Target, a helix-turn-helix DNA binding domain protein: MSDPTTIMGTVTPAELLAFEARHPKHTPAKTHAIRHQLRISEVRYYTLLHRAAQSAEGIEADPVTARMVRERMAKRARERSTRAAA

Starting design, a 91-residue minibinder: MAALSAAELEELLFEALKILRRYPPDDLEDIAFALYEWLTANAGSMSPASQEFMEDVADELYQRHLRGEEGDEEENEEIVRRAVRRYARAQ

Here is the predicted structure of the unmutated complex.
């Protein structure tokens, strides 16, 4: 019954947003915490976080963090567009 | 981690390289997300080892993004080819 992938598949939008609120910056400590506390890959974490920030469940659970994540996503997209145009 | 057949590895290599070509090679974040999204869309038809292969590739590219690295075409393709060698397993 102890299947690590099953555990990894159960991280909820509320849990992702709460984790992001506690670890807002990309640091080695955050990398360690994602892998050892959430037990998922970083690419999976950020994919799920971005979905959670756009979901009704995530916005209901933590509207402030969800908004901040969405604003960060929009800023990065604008920065990529500006860099490519330069 | 289970070994993948030559046919499975060729398909995974082909799909990964196809995705790499859709993006500017220095955009590691978007490339990694695209690989992961492809994985989730196709997971139902993939073996667990094939799923692990693609997630490992996406995660390595994402980790490079988090370290502030910029990708280039040769480095990105080498990450995929190293994963092919790992999953072929020298027995």
């Amino acid at each position: 019954m102890s299947d690590p992938t099953t555990i990894m598949g159960t991280v909820t939008p509320a849990e992702l947003l709460a984790f992001e609120a506690r670890h807002p910056k990309h640091t080695p400590a955050k990398t360690h915490a994602i892998r050892h506390q959430l037990r998922i890959s970083e690419v999976r974490y950020y994919t799920l976080l971005h979905r959670a920030a756009q979901s009704a469940e995530g916005i209901e659970a933590d509207p402030v963090t969800a908004r901040m994540v969405r604003e960060r996503m929009a800023k990065r997209a604008r920065e990529r567009s500006t860099r490519a145009a330069a | 981690m289970a070994a993948l057949s030559a046919a499975e590895l060729e398909e995974l290599l082909f799909e990964a390289l196809k995705i790499l070509r859709r993006y500017p090679p220095d955009d590691l974040e978007d490339i990694a997300f695209a690989l992961y999204e492809w994985l989730t869309a196709n997971a139902g038809s993939m073996s667990p080892a094939s799923q692990e292969f693609m997630e490992d590739v996406a995660d390595e590219l994402y980790q490079r993004h988090l370290r502030g690295e910029e990708g280039d075409e040769e480095e990105n393709e080498e990450i995929v080819r190293r994963a092919v060698r790992r999953y072929a397993r020298a027995q």

The site is mostly helical and rich in arginine. The binder's helix 2 lies against the target's V43, R44, Y46, T47, H50 and R51, while its first turn and the preceding loop meet the target's R76, R80 and R83. Helix 3 reaches the target's H26, R35, S41, E42, V43 and Y46.

All structures and binding outcomes here come from computation, and none has been measured. Each round makes substitutions in the working design, the best binder so far, and is judged against it.

## Round 1: positions 55 and 63

Are E55F and Q63K together deleterious to binding?

Result: Yes, they are predicted to be severely deleterious. In the starting design these helix 3 residues hydrogen-bond to the target, E55 to S41 and Q63 to R35. The variant has no reliable bound structure. Phenylalanine cannot make such a bond, and lysine may be repelled by R35, so either could be responsible.

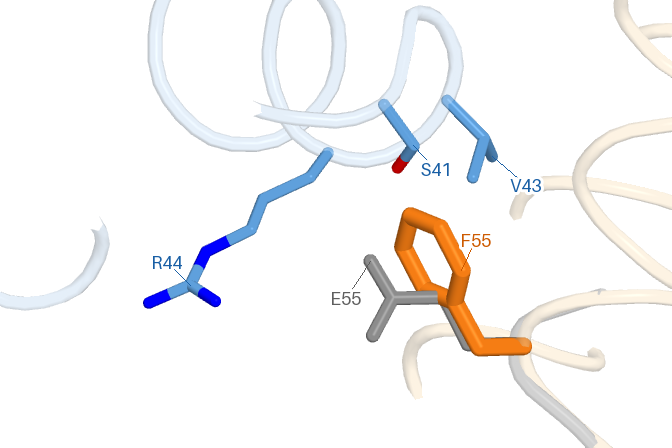
E55F overlaid on the earlier pose near the target's S41, V43 and R44, with the old side chain gray, the new one orange and target residues blue. Dashes in these pictures mark polar contacts in a single prediction; only those that persist from model to model count as bonds in the text.

## Round 2: positions 29 and 65

How would you characterise the impact of E29D and H65F on the bound state?

Result: The modelled bound state is stabilised, and both substitutions enter the working design. On helix 2, the shorter D29 keeps the salt bridges to the target's R76 and R80 and now also rests against R76. On helix 3, F65 packs against that same arginine, which histidine only grazed. A snugger fit around R76 plausibly explains the gain, though neither substitution is tested alone.

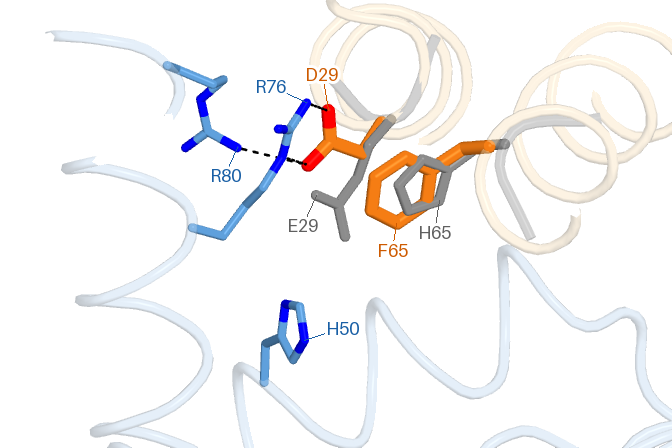
E29D and H65F with the target's H50, R76 and R80.

## Round 3: positions 33 and 37

Does the combination of F33Y and E37Y make this a weaker binder?

Result: Yes, a much weaker one is predicted, with no dependable pose. On helix 2, F33 nestles against the target's Y46, T47 and H50, and E37 forms a salt bridge with R51. The added hydroxyl at 33 may crowd a close fit, while tyrosine at 37 gives up the charge pairing.

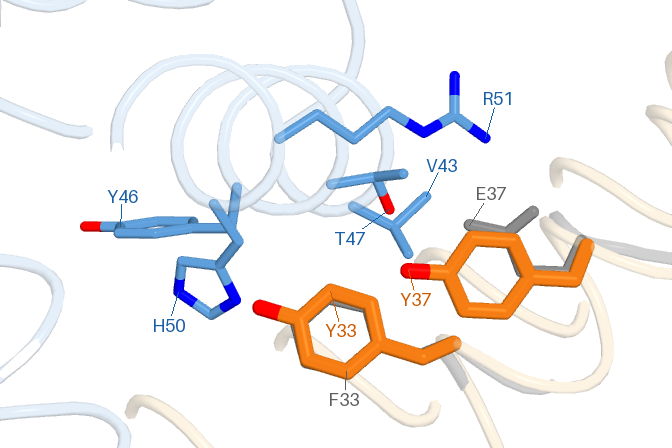
F33Y and E37Y overlaid on the earlier pose, with the target's V43, Y46, T47, H50 and R51.

## Round 4: positions 55 and 59

How does a variant with E55P and D59F compare with the working design?

Result: It probably underperforms by a wide margin. The binder's E55 engages the target's S41 and R44, while D59 pairs with the target's R35 and hydrogen-bonds to the backbone of E42 and V43. The variant cannot be placed with confidence. Neither new side chain can make these polar bonds, and proline may also distort helix 3.

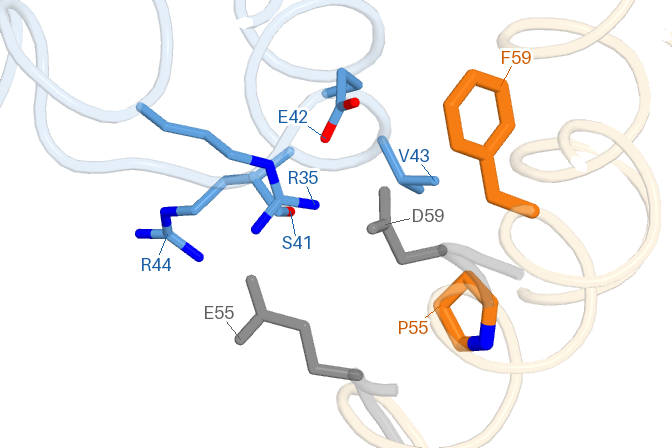
D59F and E55P with the target's R35, S41, E42, V43 and R44.

## Round 5: position 27

Would D27N tighten or loosen the grip on the target?

Result: Neither, the prediction suggests, and D27 stays. This loop residue loses its salt bridge to the target's R83 but still leans on R80. Asparagine has nearly the shape of aspartate, so the charge here seems dispensable at this stage, perhaps because other binder acids lie nearby.

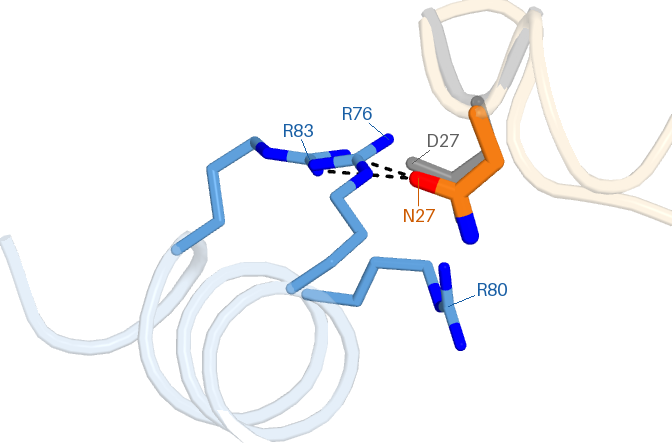
D27N with the target's R76, R80 and R83.

## Round 6: position 40

Does T40E give the target a stronger partner?

Result: Yes, a stronger partner is predicted, and E40 joins the working design. Threonine at this helix 2 position has no lasting contact with the target, whereas the longer, negative glutamate forms a salt bridge with the target's R51. The binder's E37 loses its own bridge to R51, so the gain may come from a better placed partner for that arginine.

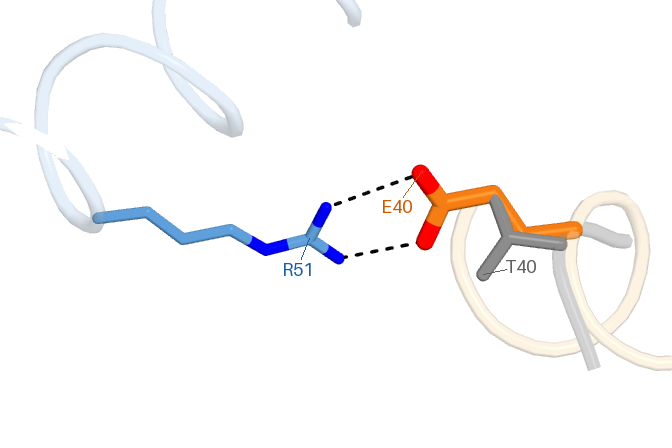
T40E with the target's R51.

## Round 7: positions 26 and 30

Are D26E and D30Q together deleterious to binding?

Result: No, they are predicted to be advantageous, and both are carried forward. The loop's E26 and helix 2's Q30 lie against the target's R83 and R80 respectively, without the salt bridges the aspartates made. The binder's D27 now bridges to the target's R76 and R83, while E55 loses its bridge to R44. Less crowding of negative charge may let D27 settle better, but the contacts give no clear explanation.

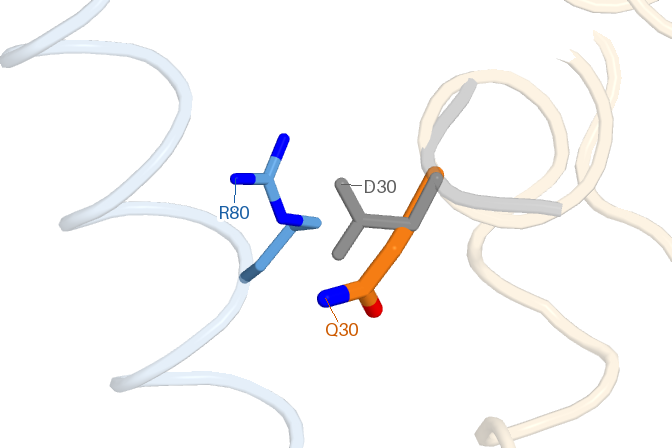
D30Q with the target's R80.

## Round 8: positions 40 and 55

What do E40Y and E55Q do to the bound state?

Result: The computed bound state is heavily destabilised, and no trustworthy pose emerges. Tyrosine cannot replace the salt bridge from E40 to the target's R51. Glutamine could in principle keep the hydrogen bond from E55 to the target's S41, but it is uncharged. Removing two acids facing a positive surface may be the problem.

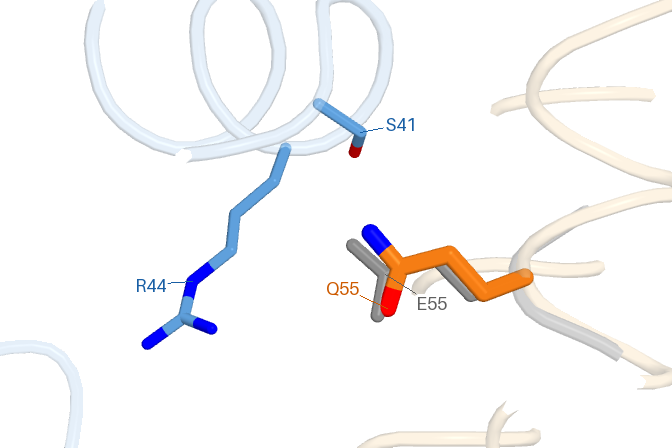
E55Q overlaid on the earlier pose, with the target's S41 and R44.

## Round 9: position 55

Does E55R make this a weaker binder?

Result: Yes, far weaker by prediction, with no reliable bound arrangement. This substitution isolates position 55, where glutamate touches and hydrogen-bonds to the target's S41. Arginine is larger and brings positive charge near the target's R44. A need for a hydrogen-bond acceptor, preferably negative, would fit every variant at 55 so far.

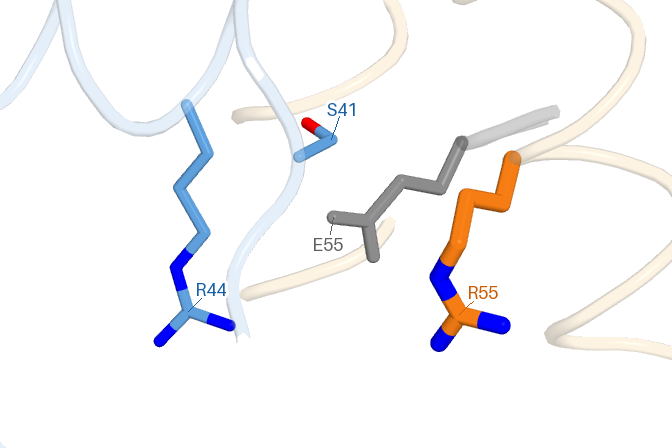
E55R with the target's S41 and R44.

## Round 10: positions 32 and 70

How do A32R and E70Q fare against the working design?

Result: The variant probably underperforms badly, and its placement on the target is uncertain. A32 on helix 2 just brushes the target's V43, and E70, in the loop after helix 3, pairs with the target's R83. Arginine may not fit where alanine sits, and both substitutions make the binder less negative toward a positive site.

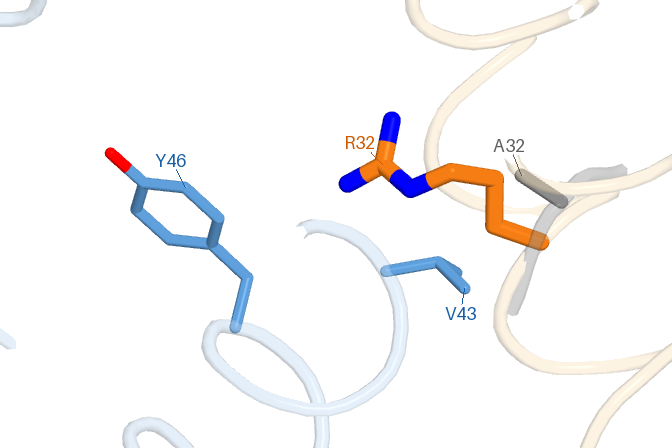
A32R overlaid on the earlier pose, with the target's V43 and Y46.

## Round 11: positions 30 and 59

Would Q30I and D59N tighten or loosen the grip?

Result: Likely neither in the model, so the working design is unchanged. I30 rests on the target's R80 as glutamine did. N59 keeps the hydrogen bonds to the target's backbone at E42 and V43. It loses the salt bridge to R35, but replaces a close like-charge approach to E42 with a hydrogen bond, and the binder's Q63 also bonds to E42. These gains and losses may cancel.

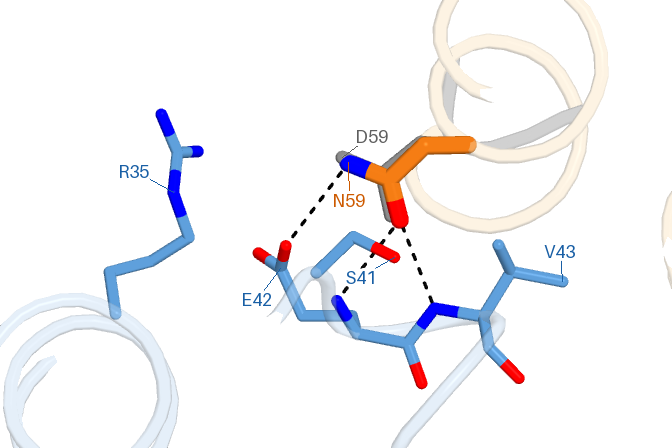
D59N with the target's R35, S41, E42 and V43.

## Round 12: positions 30 and 65

Do Q30E and F65L give the target a stronger partner?

Result: No, a far weaker one is expected. E30 adds a salt bridge to the target's R80, but L65 hardly reaches the target's R76, and the binder's D27 loses its bridge to R76. Leucine lacks the flat aromatic face that suits arginine, and an acid at 30 may unsettle D27. An extra salt bridge does not guarantee a better prediction.

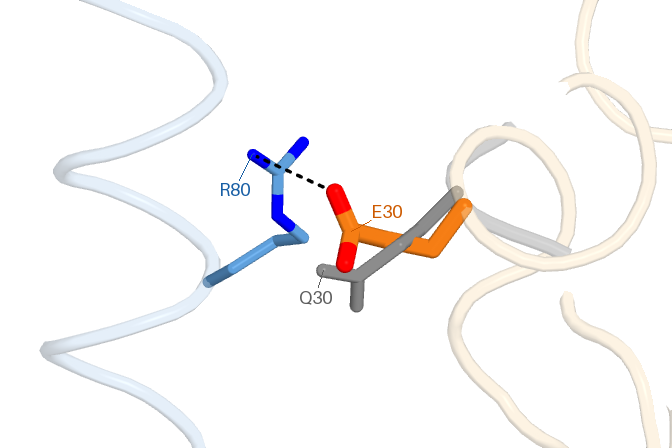
Q30E with the target's R80.

## Round 13: positions 55 and 66

Are E55M and L66Y together deleterious to binding?

Result: Yes, strongly so in the prediction. M55 touches the target's I7 and S41 but loses the hydrogen bond to S41. On helix 3, L66 fits against the target's H26, E42 and Y46, whereas tyrosine keeps only H26. The binder's D59 and Y62 both lose their packing on the target's V43, suggesting that helix 3 sits less well despite new contacts elsewhere.

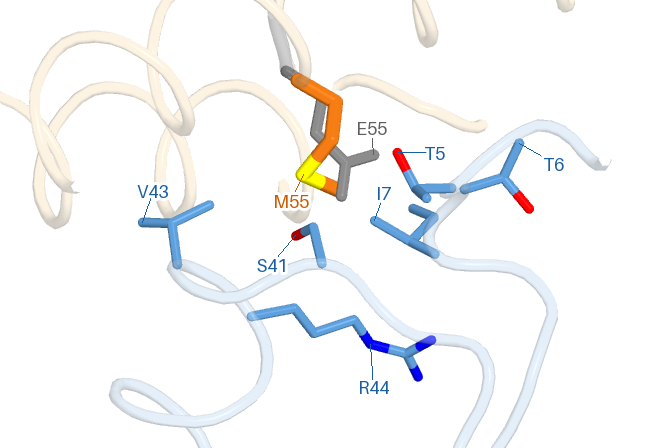
E55M with the target's T5, T6, I7, S41, V43 and R44.

## Round 14: positions 26 and 62

How would you characterise the impact of E26Y and Y62H on the bound state?

Result: The modelled bound state is greatly destabilised. Y26 still lies against the target's R83, and H62 on helix 3 still meets the target's V43 and Y46, although the binder's D27 loses its bridge to R83. The contacts scarcely explain so large a drop. The smaller, more polar histidine may cover V43 and Y46 less well.

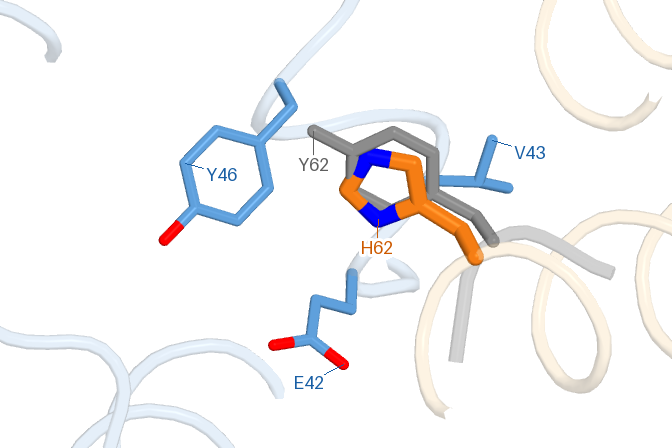
Y62H with the target's E42, V43 and Y46.

## Round 15: positions 27 and 70

Do D27A and E70Q make this a weaker binder?

Result: Yes, a weaker binder is predicted. Alanine gives up the salt bridges from D27 to the target's R76 and R83, and Q70 only skims R83, which thus loses both acidic partners. D27N was tolerated in an earlier design, so the cost may reflect the combined loss of charge or alanine's shorter reach.

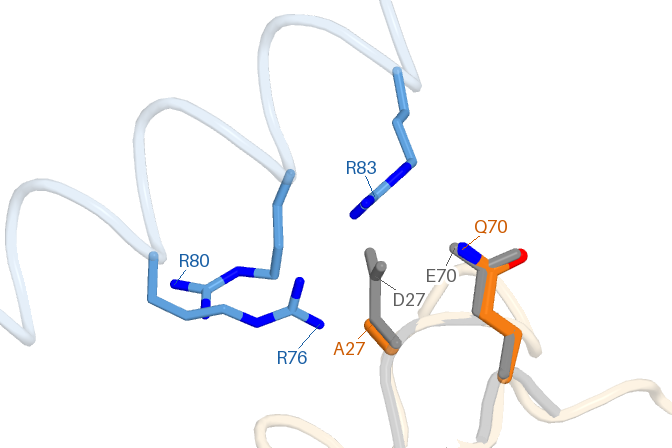
D27A and E70Q with the target's R76, R80 and R83.

## Round 16: positions 36 and 59

How does a variant with Y36D and D59Y compare with the working design?

Result: It probably falls far short. On helix 2, Y36 spans the target's V43, R44 and T47. Aspartate gains a salt bridge to R44 and a hydrogen bond to T47, but offers much less surface. Y59 loses the bonds to the target's R35 and backbone, and the binder's E55 comes away from the target's S41. With D59F and D59N, this suggests that position 59 needs a small polar side chain.

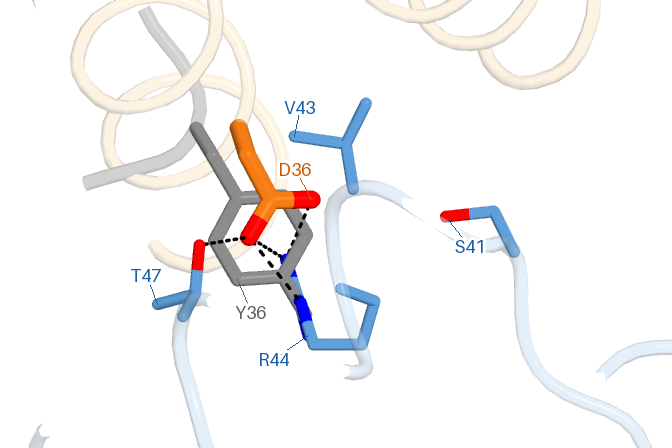
Y36D with the target's S41, V43, R44 and T47.

## Round 17: positions 63 and 65

Would Q63D and F65R tighten or loosen the grip?

Result: They are predicted to loosen it sharply, leaving no convincing pose. The binder's Q63 lies just within reach of the target's R35 and E42, and F65 rests on the target's R76. Aspartate near E42 and arginine near R76 could each be repelled by like charge.

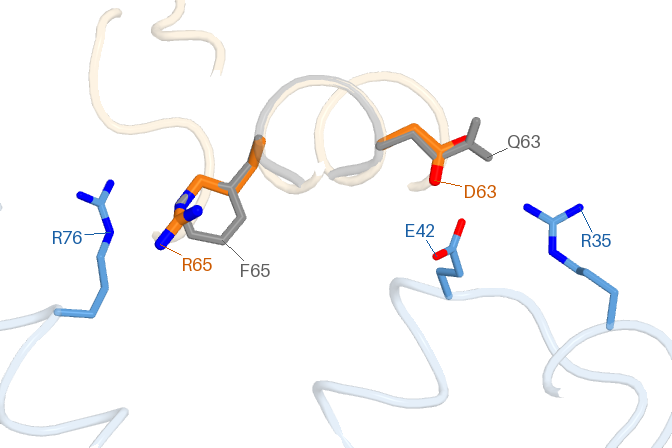
F65R and Q63D overlaid on the earlier pose, with the target's R35, E42 and R76.

## Round 18: positions 63 and 65

Do Q63Y and F65D give the target a stronger partner?

Result: No, a much weaker one is expected, again without a dependable pose. Aspartate at 65 could in principle pair with the target's R76, but it removes the ring that packs there. Tyrosine at 63 may also be too bulky beside the target's R35 and E42.

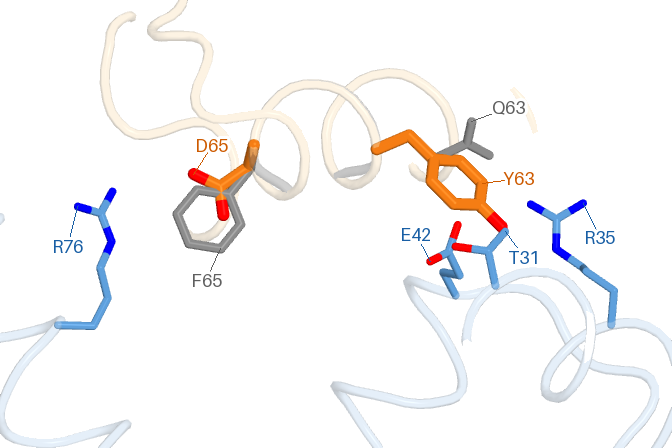
Q63Y and F65D overlaid on the earlier pose, with the target's T31, R35, E42 and R76.

## Round 19: positions 55 and 65

Are E55L and F65A together deleterious to binding?

Result: Yes, they are predicted to be highly deleterious. L55 only grazes the target's S41 and V43 and makes no hydrogen bond, while A65 loses touch with the target's R76. The binder shifts position, plausibly because helix 3 has lost a hold at each end of its contact surface.

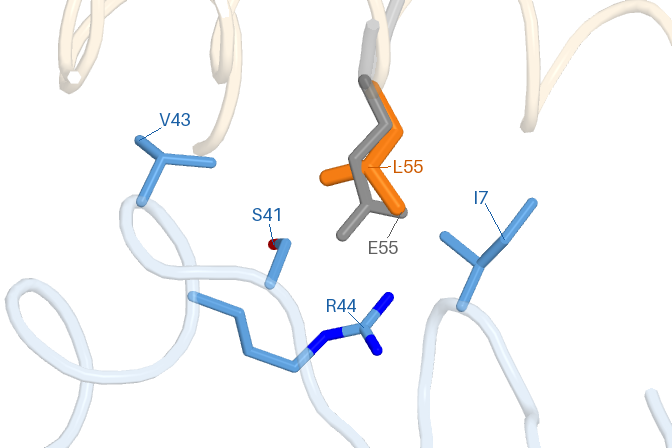
E55L with the target's I7, S41, V43 and R44.

## What the target wants

The best design is the one from round 7, carrying D26E, E29D, D30Q, T40E and H65F. It has a confidently modelled interface and is predicted to bind far better than the start.

Final design: MAALSAAELEELLFEALKILRRYPPEDLDQIAFALYEWLEANAGSMSPASQEFMEDVADELYQRFLRGEEGDEEENEEIVRRAVRRYARAQ

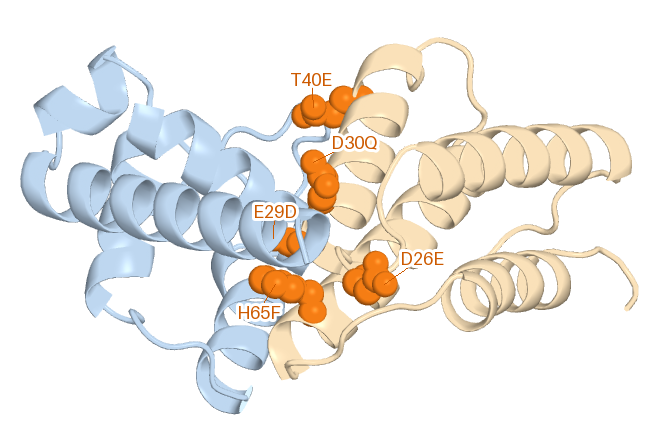
The final complex, with the target pale blue, the binder pale orange and side chains that differ from the start as orange spheres.

The predictions favor a nonpolar and aromatic centre, with the binder's F33, Y36, A58, Y62 and L66 covering the target's surface around V43, Y46 and T47. Around it, they favor well placed acids: D27, D29 and E70 for the target's R76, R80 and R83, and E40 for its R51. Position 30 does well with an uncharged side chain against R80, and position 65 with phenylalanine against R76.

Near the target's S41, the predictions favor glutamate at binder position 55, where every replacement tried belongs to a much poorer design. Position 59 suits aspartate or asparagine, which can hydrogen-bond to the target's backbone at E42 and V43.

They disfavor adding positive charge opposite the arginines, placing large rings at 59, shrinking the interface aromatics and stripping R83 of its acidic partners. Most of these lessons come from paired substitutions, so the best isolated evidence supports glutamate over threonine at 40 and over arginine at 55.